# Tuning a nanobody against a spider leucine-rich repeat protein

Target sequence: MFPTPANIQILDFSWNKISVLPDDIFNNMPTLTDVFLEGNRLKTFPARTWEKLIDNNLSQVTLADNPIVCDCGIKWYTKKRRSVRVTGKCAEPQNLRNYNLIQLTPGDFNYCPK

Starting nanobody (VHH): QVQLVESGGGSVQAGGSLRLSCAASGVVSGIEEMGWFRQAPGKQREFVAAIETSDGSTYYADSVKGRFTITRDNAKNTMYLQMDSLKPEDTAVYYCNALRTSYRRRTRNYWGQGTQVTVSS

Structure prediction before any mutation:
């Protein structure tokens, strides 16, 4: 744990076997610009982990080659301006398979509660 | 290292058309995707369109679907954005972006300098 802000710019977790991230994994990293997570086993992209980070001045987040399920849990992202270069594609459901996360729209999730 | 140079920006009246170009040079092998983002004064940059180099698949932001068309000339390593039915809200600096995957399978993104598009009423 870092009681003071850490001067970390790049986190590279690519090509591992990560299936879950702690909700607070990016806390106290005000200089963070790049997060590499391609080639893991992540199934979700939840707001509680990512929303504050996506709203900040990140350069990129790489989620390619993760089995992301594009269900109601990702609807929060469809409301963002997409200033961060986010990579990654939906593995599920079938109607969204191979869609890039950055191209998802609120309309893709009209079936979800607001 | 990848260098991206945009061209084709300018001023046009609403309803008009412009065609933007983005030429990639340097280490262009391994570019997996190219795209366009734009930034209006006082606003965050936003995604516009992208094209994958492997199969030519394209995707667009909702605000430009049906009006903008992204294409790529593989021989020239040049991407184009045809912008039709332009609206004043399309006024922005348009940035070319490229995603390149290196030998270590790390994806890096590269940005061009931007080209101004101004759409007047």
């Amino acid at each position: 744990m870092f009681p003071t802000p850490a001067n970390i710019q790049i986190l590279d977790f690519s090509w591992n076997k990560i299936s879950v991230l702690p909700d607070d994994i990016f806390n106290n990293m005000p200089t963070l610009t790049d997060v590499f997570l391609e080639g893991n086993r992540l199934k979700t992209f939840p707001a509680r982990t990512w929303e504050k980070l996506i709203d900040n001045n990140l350069s990129q987040v790489t989620l390619a080659d993760n089995p992301i399920v594009c269900d109601c849990g990702i609807k929060w992202y469809t409301k963002k301006r997409r200033s961060v270069r986010v990579t990654g594609k939906c593995a599920e459901p079938q109607n969204l398979r191979n869609y890039n996360l950055i191209q998802l729209t609120p309309g893709d999730f009209n079936y979800c509660p607001k | 290292q990848v260098q991206l140079v945009e061209s084709g920006g300018g001023s046009v009246q609403a309803g008009g058309s412009l065609r933007l170009s983005c030429a990639a040079s340097g280490v262009v092998s391994g570019i997996e995707e190219m795209g366009w983002f734009r930034q209006a004064p006082g606003k965050q940059r936003e995604f516009v369109a992208a094209i994958e180099t492997s199969d030519g698949s394209t995707y667009y932001a909702d605000s430009v679907k049906g009006r903008f068309t992204i294409t790529r000339d593989n021989a020239k390593n040049t991407m184009y954005l045809q912008m039709d039915s332009l609206k004043p809200e399309d006024t922005a600096v348009y940035y070319c972006n490229a995603l390149r995957t290196s030998y270590r399978r790390r994806t890096r993104n590269y940005w061009g300098q931007g080209t101004q598009v101004t759409v007047s009423s």

The target was immunoglobulin superfamily containing leucine-rich repeat protein-like isoform X2 from Argiope bruennichi, possibly a single domain of it. Numbering runs sequentially along each chain, without an antibody scheme.

The target site had an acidic side (D12, D34, E38), a middle around Q60, and a basic side (R81, R85, K89) with a hydrophobic spot at I102. The starting binder's CDR3 reached across the acidic side and middle, while its E46, E33 and E52 paired with those three basic residues, respectively. All structures and binding effects here were computed, not measured in a lab.

## 1. Positions 59, 99 and 107

The first variant combined Y to H at position 59, L to Q at position 99 and T to R at position 107, and its predicted interface was far worse than the start's. In CDR2, Y59 had rested on target N100, I102 and Q103. In CDR3, L99 had lain against target R85 and T87, and the T107 backbone had hydrogen-bonded to target E38. No reliable pose emerged, and the blame could not be divided.

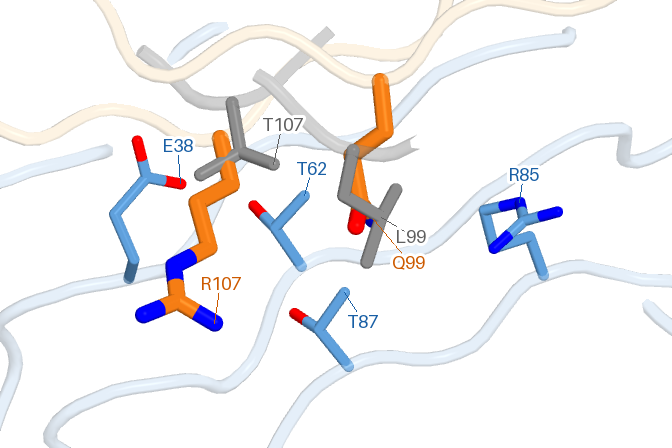
T to R at position 107 and L to Q at position 99, with old side chains gray, new ones orange, and target E38, T62, R85 and T87 blue. Each close-up shows one of several predicted models, with close polar atoms joined by dashes; the text follows the consensus of the predictions, so the two can differ.

## 2. Position 108

The variant with R to P at position 108 showed poorer predicted binding. This CDR3 arginine had only grazed target Q60, so lost contacts explained little. Proline may have constrained the loop awkwardly in this background, but the pose was too uncertain to tell.

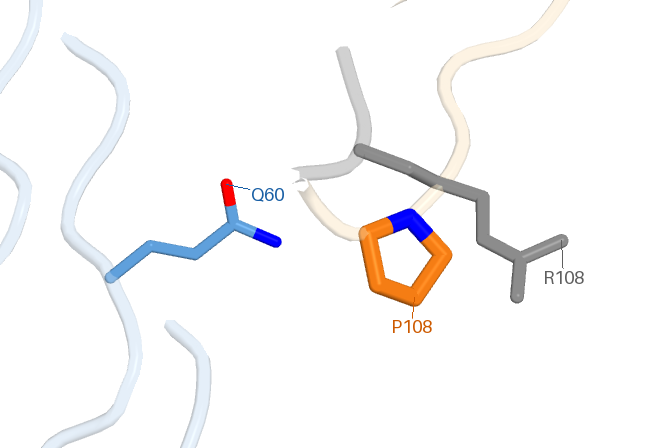
R to P at position 108, overlaid on the earlier pose near target Q60.

## 3. Positions 106, 108 and 109

I'd call R to G at position 106, R to P at position 108 and N to A at position 109 a heavy loser for predicted binding. Binder R106 had formed a salt bridge with target D12, and N109 a hydrogen bond with target S59. Neither replacement side chain could do those jobs, and the variant could not be placed confidently.

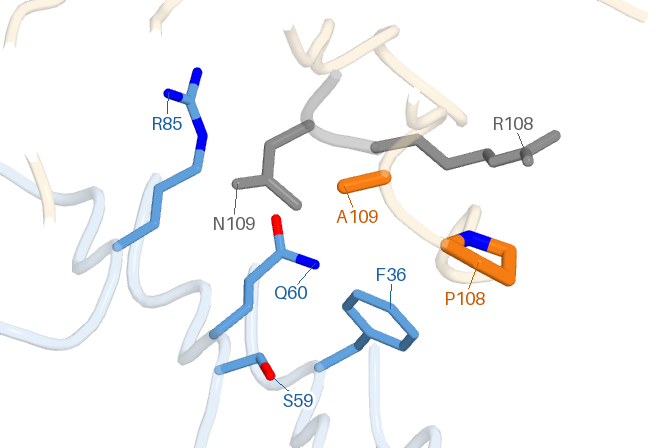
N to A at position 109 and R to P at position 108, with target F36, S59, Q60 and R85.

## 4. Position 109

After N to A at position 109 alone, the binder showed a predicted gain in affinity and became the running best. Alanine gave up the hydrogen bond to target S59 but stayed against Q60 and R85, and its backbone now bonded to Q60. Binder R45, F47 and R106 gained hydrogen bonds to target L58, R81 and S14, respectively, while binder D62 left target T105. The smaller side chain probably let the surfaces settle together better.

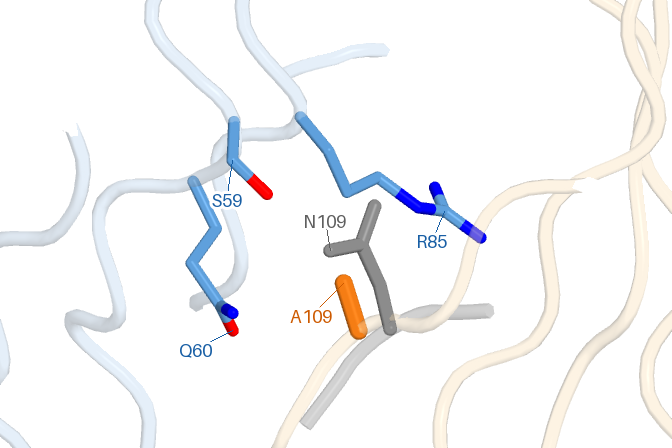
N to A at position 109, with target S59, Q60 and R85.

## 5. Positions 102, 108 and 109

With S to E at position 102, R to K at position 108 and A to N at position 109, the modelled interface was worse than the running best's. By now binder R108 had salt bridges to target D12 and E38 and leaned on F36. Lysine, despite its matching charge, only brushed target F36 and Q60. Asparagine bonded to target Q60, but the binder's recent R45 and F47 bonds vanished, consistent with undoing variant 4. Position 102 made no lasting contact either way.

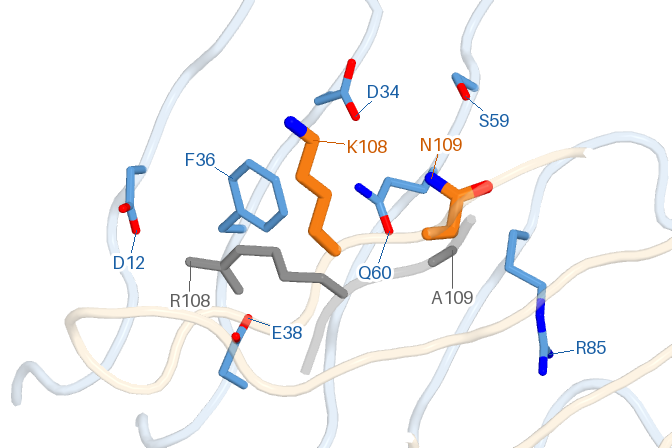
A to N at position 109 and R to K at position 108, with target residues including D12, F36, E38 and Q60.

## 6. Positions 99, 107 and 108

The variant with L to V at position 99, T to K at position 107 and R to K at position 108 showed far poorer predicted binding. Shortening the side chain against target R85 and T87 may have hurt, as may replacing the arginine that bridged target D12 and E38. There was no trustworthy pose to check either idea.

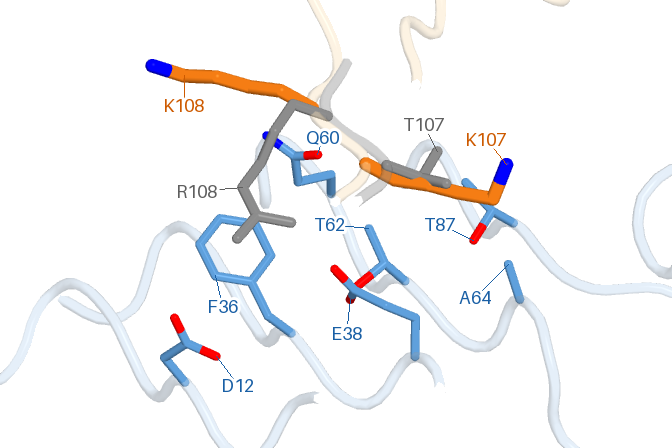
T to K at position 107 and R to K at position 108, overlaid on the earlier pose near target D12, F36, E38 and Q60.

## 7. Position 108

I'd call R to P at position 108, now on the A109 background, a big loser for predicted binding. Proline traded the salt bridges and target F36 for contact with target I10. Binder F37 gained target V84, and the F47 backbone bond moved from target R81 to R82, but hydrogen bonds to target L58 and N100 disappeared. Apparently the new contacts did not repay the losses here.

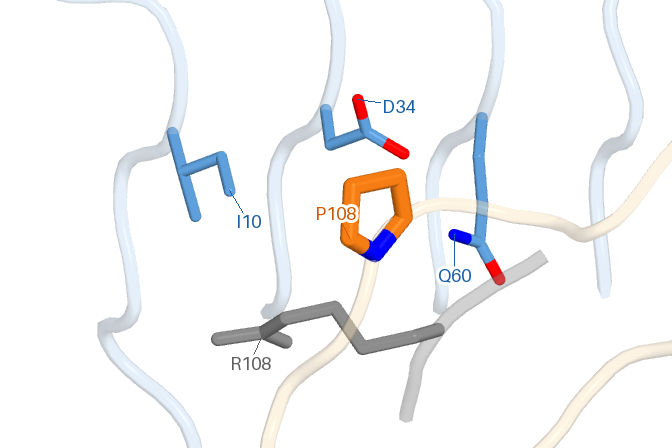
R to P at position 108, with the old binder overlaid on the new pose near target I10, D34 and Q60.

## 8. Positions 59, 107 and 108

After Y to L at position 59, T to I at position 107 and R to L at position 108, expected affinity fell far below the running best's. This removed both the aromatic ring against target I102 and the charge facing target D12 and E38. Either might have mattered, but the new contacts could not be read reliably.

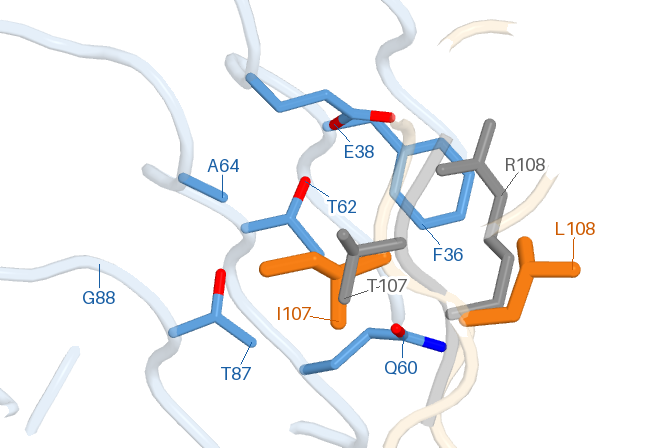
T to I at position 107 and R to L at position 108, overlaid on the earlier pose near target F36, E38, Q60 and T62.

## 9. Positions 103, 107 and 108

With Y to G at position 103, T to I at position 107 and R to P at position 108, the predicted interface was far better, making this the running best. Proline again met target I10, while the backbone hydrogen bond at position 107 switched from target E38 to Q60. Binder F37 gained target S83 and V84, and binder K43 settled against target R81, though hydrogen bonds to target R81 and N100 and contact with Q103 were lost.

Position 103 had no stable contact before or after. My inference is that flexible glycine, bulkier isoleucine or both let CDR3 accommodate the proline.

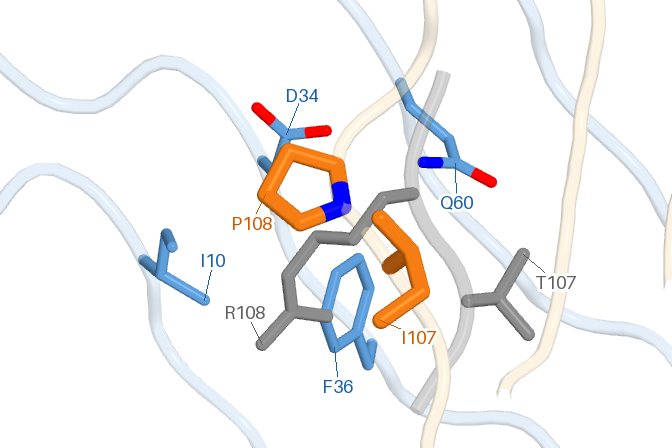
R to P at position 108 and T to I at position 107, with the old binder overlaid on the new pose near target I10, D34, F36 and Q60.

## 10. Position 30

The variant with G to S at position 30 showed much poorer predicted binding. Neither residue at this CDR1 position engaged the target consistently, so the contacts did not explain the drop.

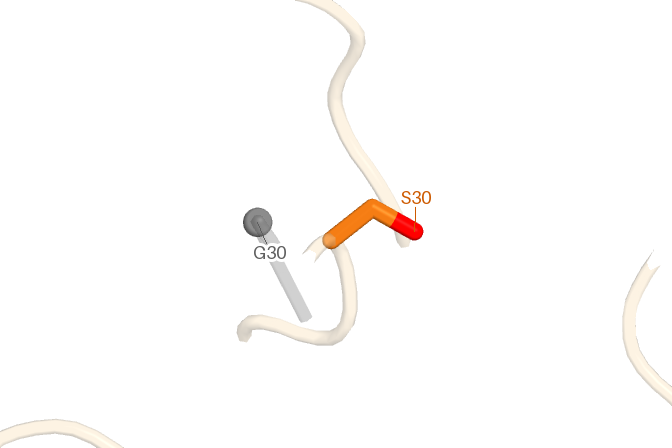
G to S at position 30, with no target residue close enough to draw.

## 11. Position 108

I'd call P to R at position 108 a major loser for predicted binding. Arginine recovered its salt bridges to target D12 and E38 and its contact with F36, but binder F37 and K43 lost their new packing. Proline therefore mattered in this loop, probably by supporting a pose worth more than those salt bridges.

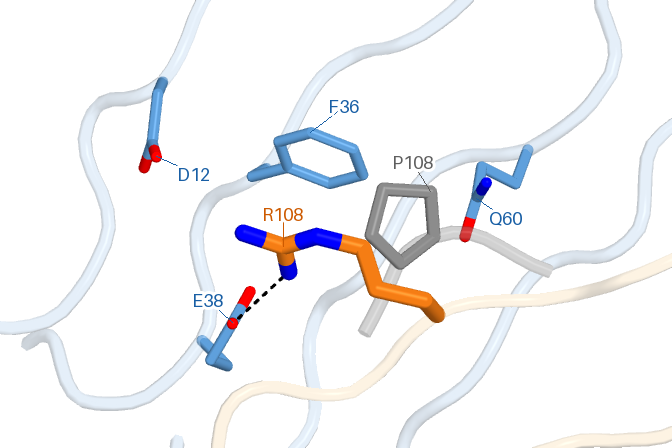
P to R at position 108, with the old binder overlaid on the new pose near target D12, F36, E38 and Q60.

## 12. Positions 35, 107 and 108

After G to D at position 35, I to S at position 107 and P to G at position 108, predicted affinity dropped sharply, with no dependable pose. Binder G35 had only skimmed target R85, and aspartate may have lacked room there. The other mutations could have loosened the segment holding target Q60 and I10.

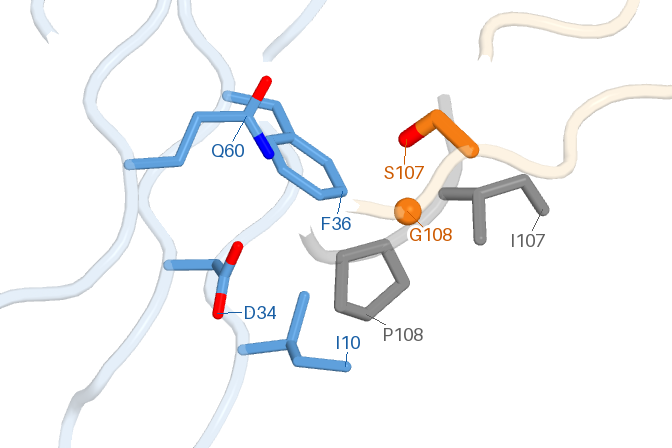
I to S at position 107 and P to G at position 108, overlaid on the earlier pose near target I10, D34, F36 and Q60.

## 13. Positions 30, 100 and 102

With G to S at position 30, R to A at position 100 and S to R at position 102, the modelled interface roughly equalled that of the running best, which stayed. None of these positions held a steady contact. The two CDR3 mutations seemed to offset the serine's cost, for reasons the contacts did not reveal.

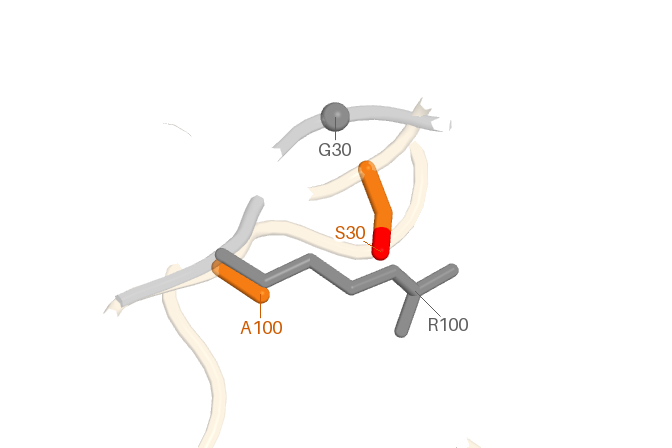
G to S at position 30 and R to A at position 100, with no target residue within drawing range.

## 14. Positions 28, 53 and 100

The variant with V to T at position 28, T to V at position 53 and R to A at position 100 showed essentially unchanged predicted binding and was not kept. All three positions lacked stable target contacts, which may explain the tolerance, although binder R45 lost its backbone-to-backbone bond with target S83.

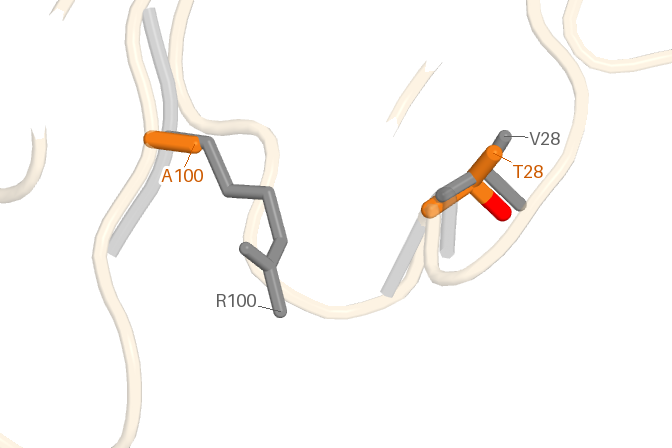
V to T at position 28 and R to A at position 100, with no target residue near enough to show.

## 15. Position 59

I'd call Y to G at position 59 a severe loser for predicted binding. Tyrosine had covered target N100 and I102, and without its side chain no convincing pose remained. That suggested the ring was an anchor.

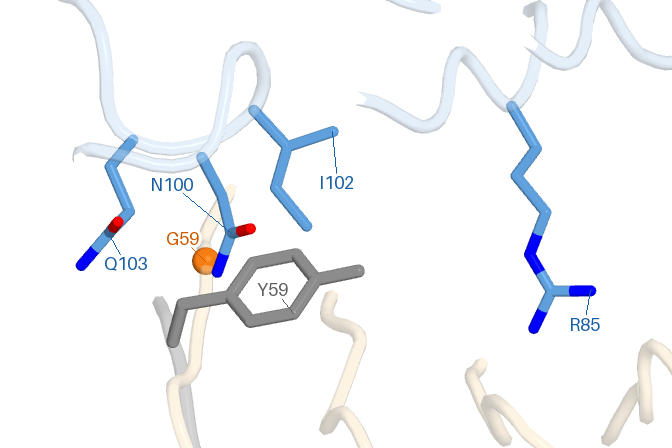
Y to G at position 59, with target R85, N100, I102 and Q103.

## 16. Position 108

After P to A at position 108, the binder showed a large loss in predicted affinity, and its placement became uncertain. Being small and nonpolar was apparently not enough. Proline's ring probably supplied backbone restraint, a fit against target I10, or both.

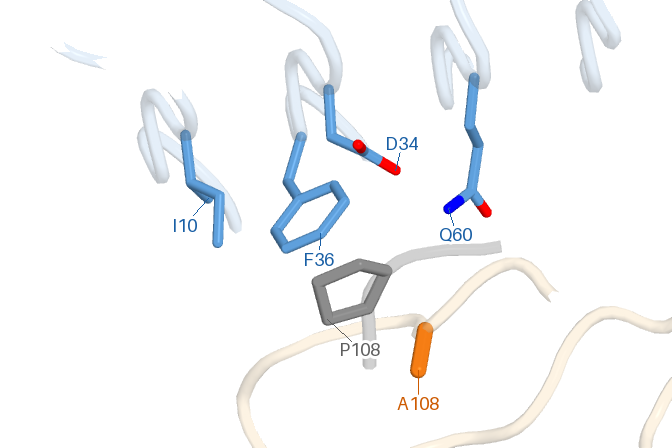
P to A at position 108, overlaid on the earlier pose near target I10, D34, F36 and Q60.

## 17. Positions 28, 30 and 102

With V to T at position 28, G to S at position 30 and S to R at position 102, the predicted interface was worse than the running best's. None touched the target steadily, so the effect was presumably indirect. Binder A109 lost its contacts with target D34 and Q60, which may have outweighed a new salt bridge from binder R105 to target D12 and added packing of binder E33 against target R85.

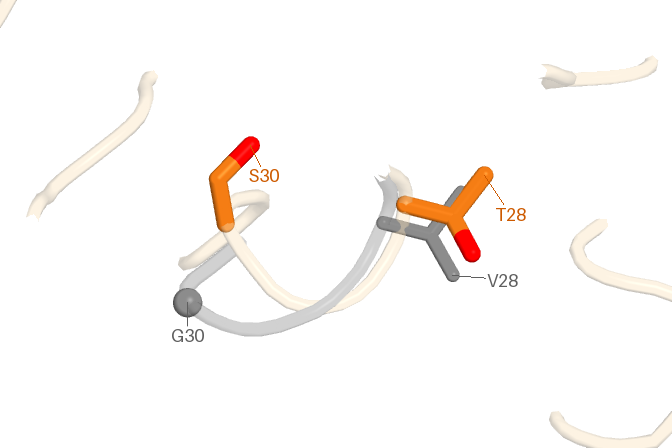
V to T at position 28 and G to S at position 30, with no target residue close enough to appear.

## What the predictions favored

Variant 9 was the overall best, with a confidently modelled interface and far better predicted binding than the start. It carried Y to G at position 103, T to I at position 107, R to P at position 108 and N to A at position 109.

Final sequence: QVQLVESGGGSVQAGGSLRLSCAASGVVSGIEEMGWFRQAPGKQREFVAAIETSDGSTYYADSVKGRFTITRDNAKNTMYLQMDSLKPEDTAVYYCNALRTSGRRRIPAYWGQGTQVTVSS

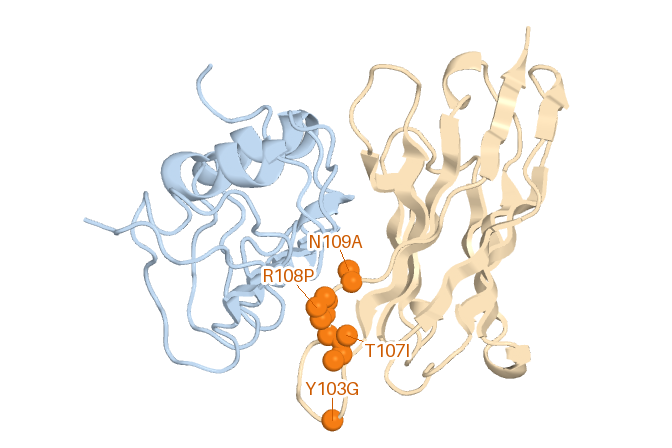
The whole final complex, with the target pale blue, the binder pale orange and side chains that differ from the start as orange spheres.

The favored binder met target R85, R81 and K89 with glutamates at positions 33, 46 and 52, while framework F37, R45 and F47 gripped the target's R82 to R85 stretch. None of these was mutated, so their importance rests on modelled contacts alone. Binder L99 lay against target Q60 and R85, and R106 supplied a positive charge for target E38.

Among the mutations tried, the predictions favored keeping aromatic Y59 against target I102, placing a small alanine at 109 against target Q60, and putting proline at 108 against target I10 when accompanied by G103 and I107. They disfavored stripping the ring from position 59, changing G30 to serine alone, adding the proline without its companions, or replacing it once they were present, even with an arginine that restored salt bridges.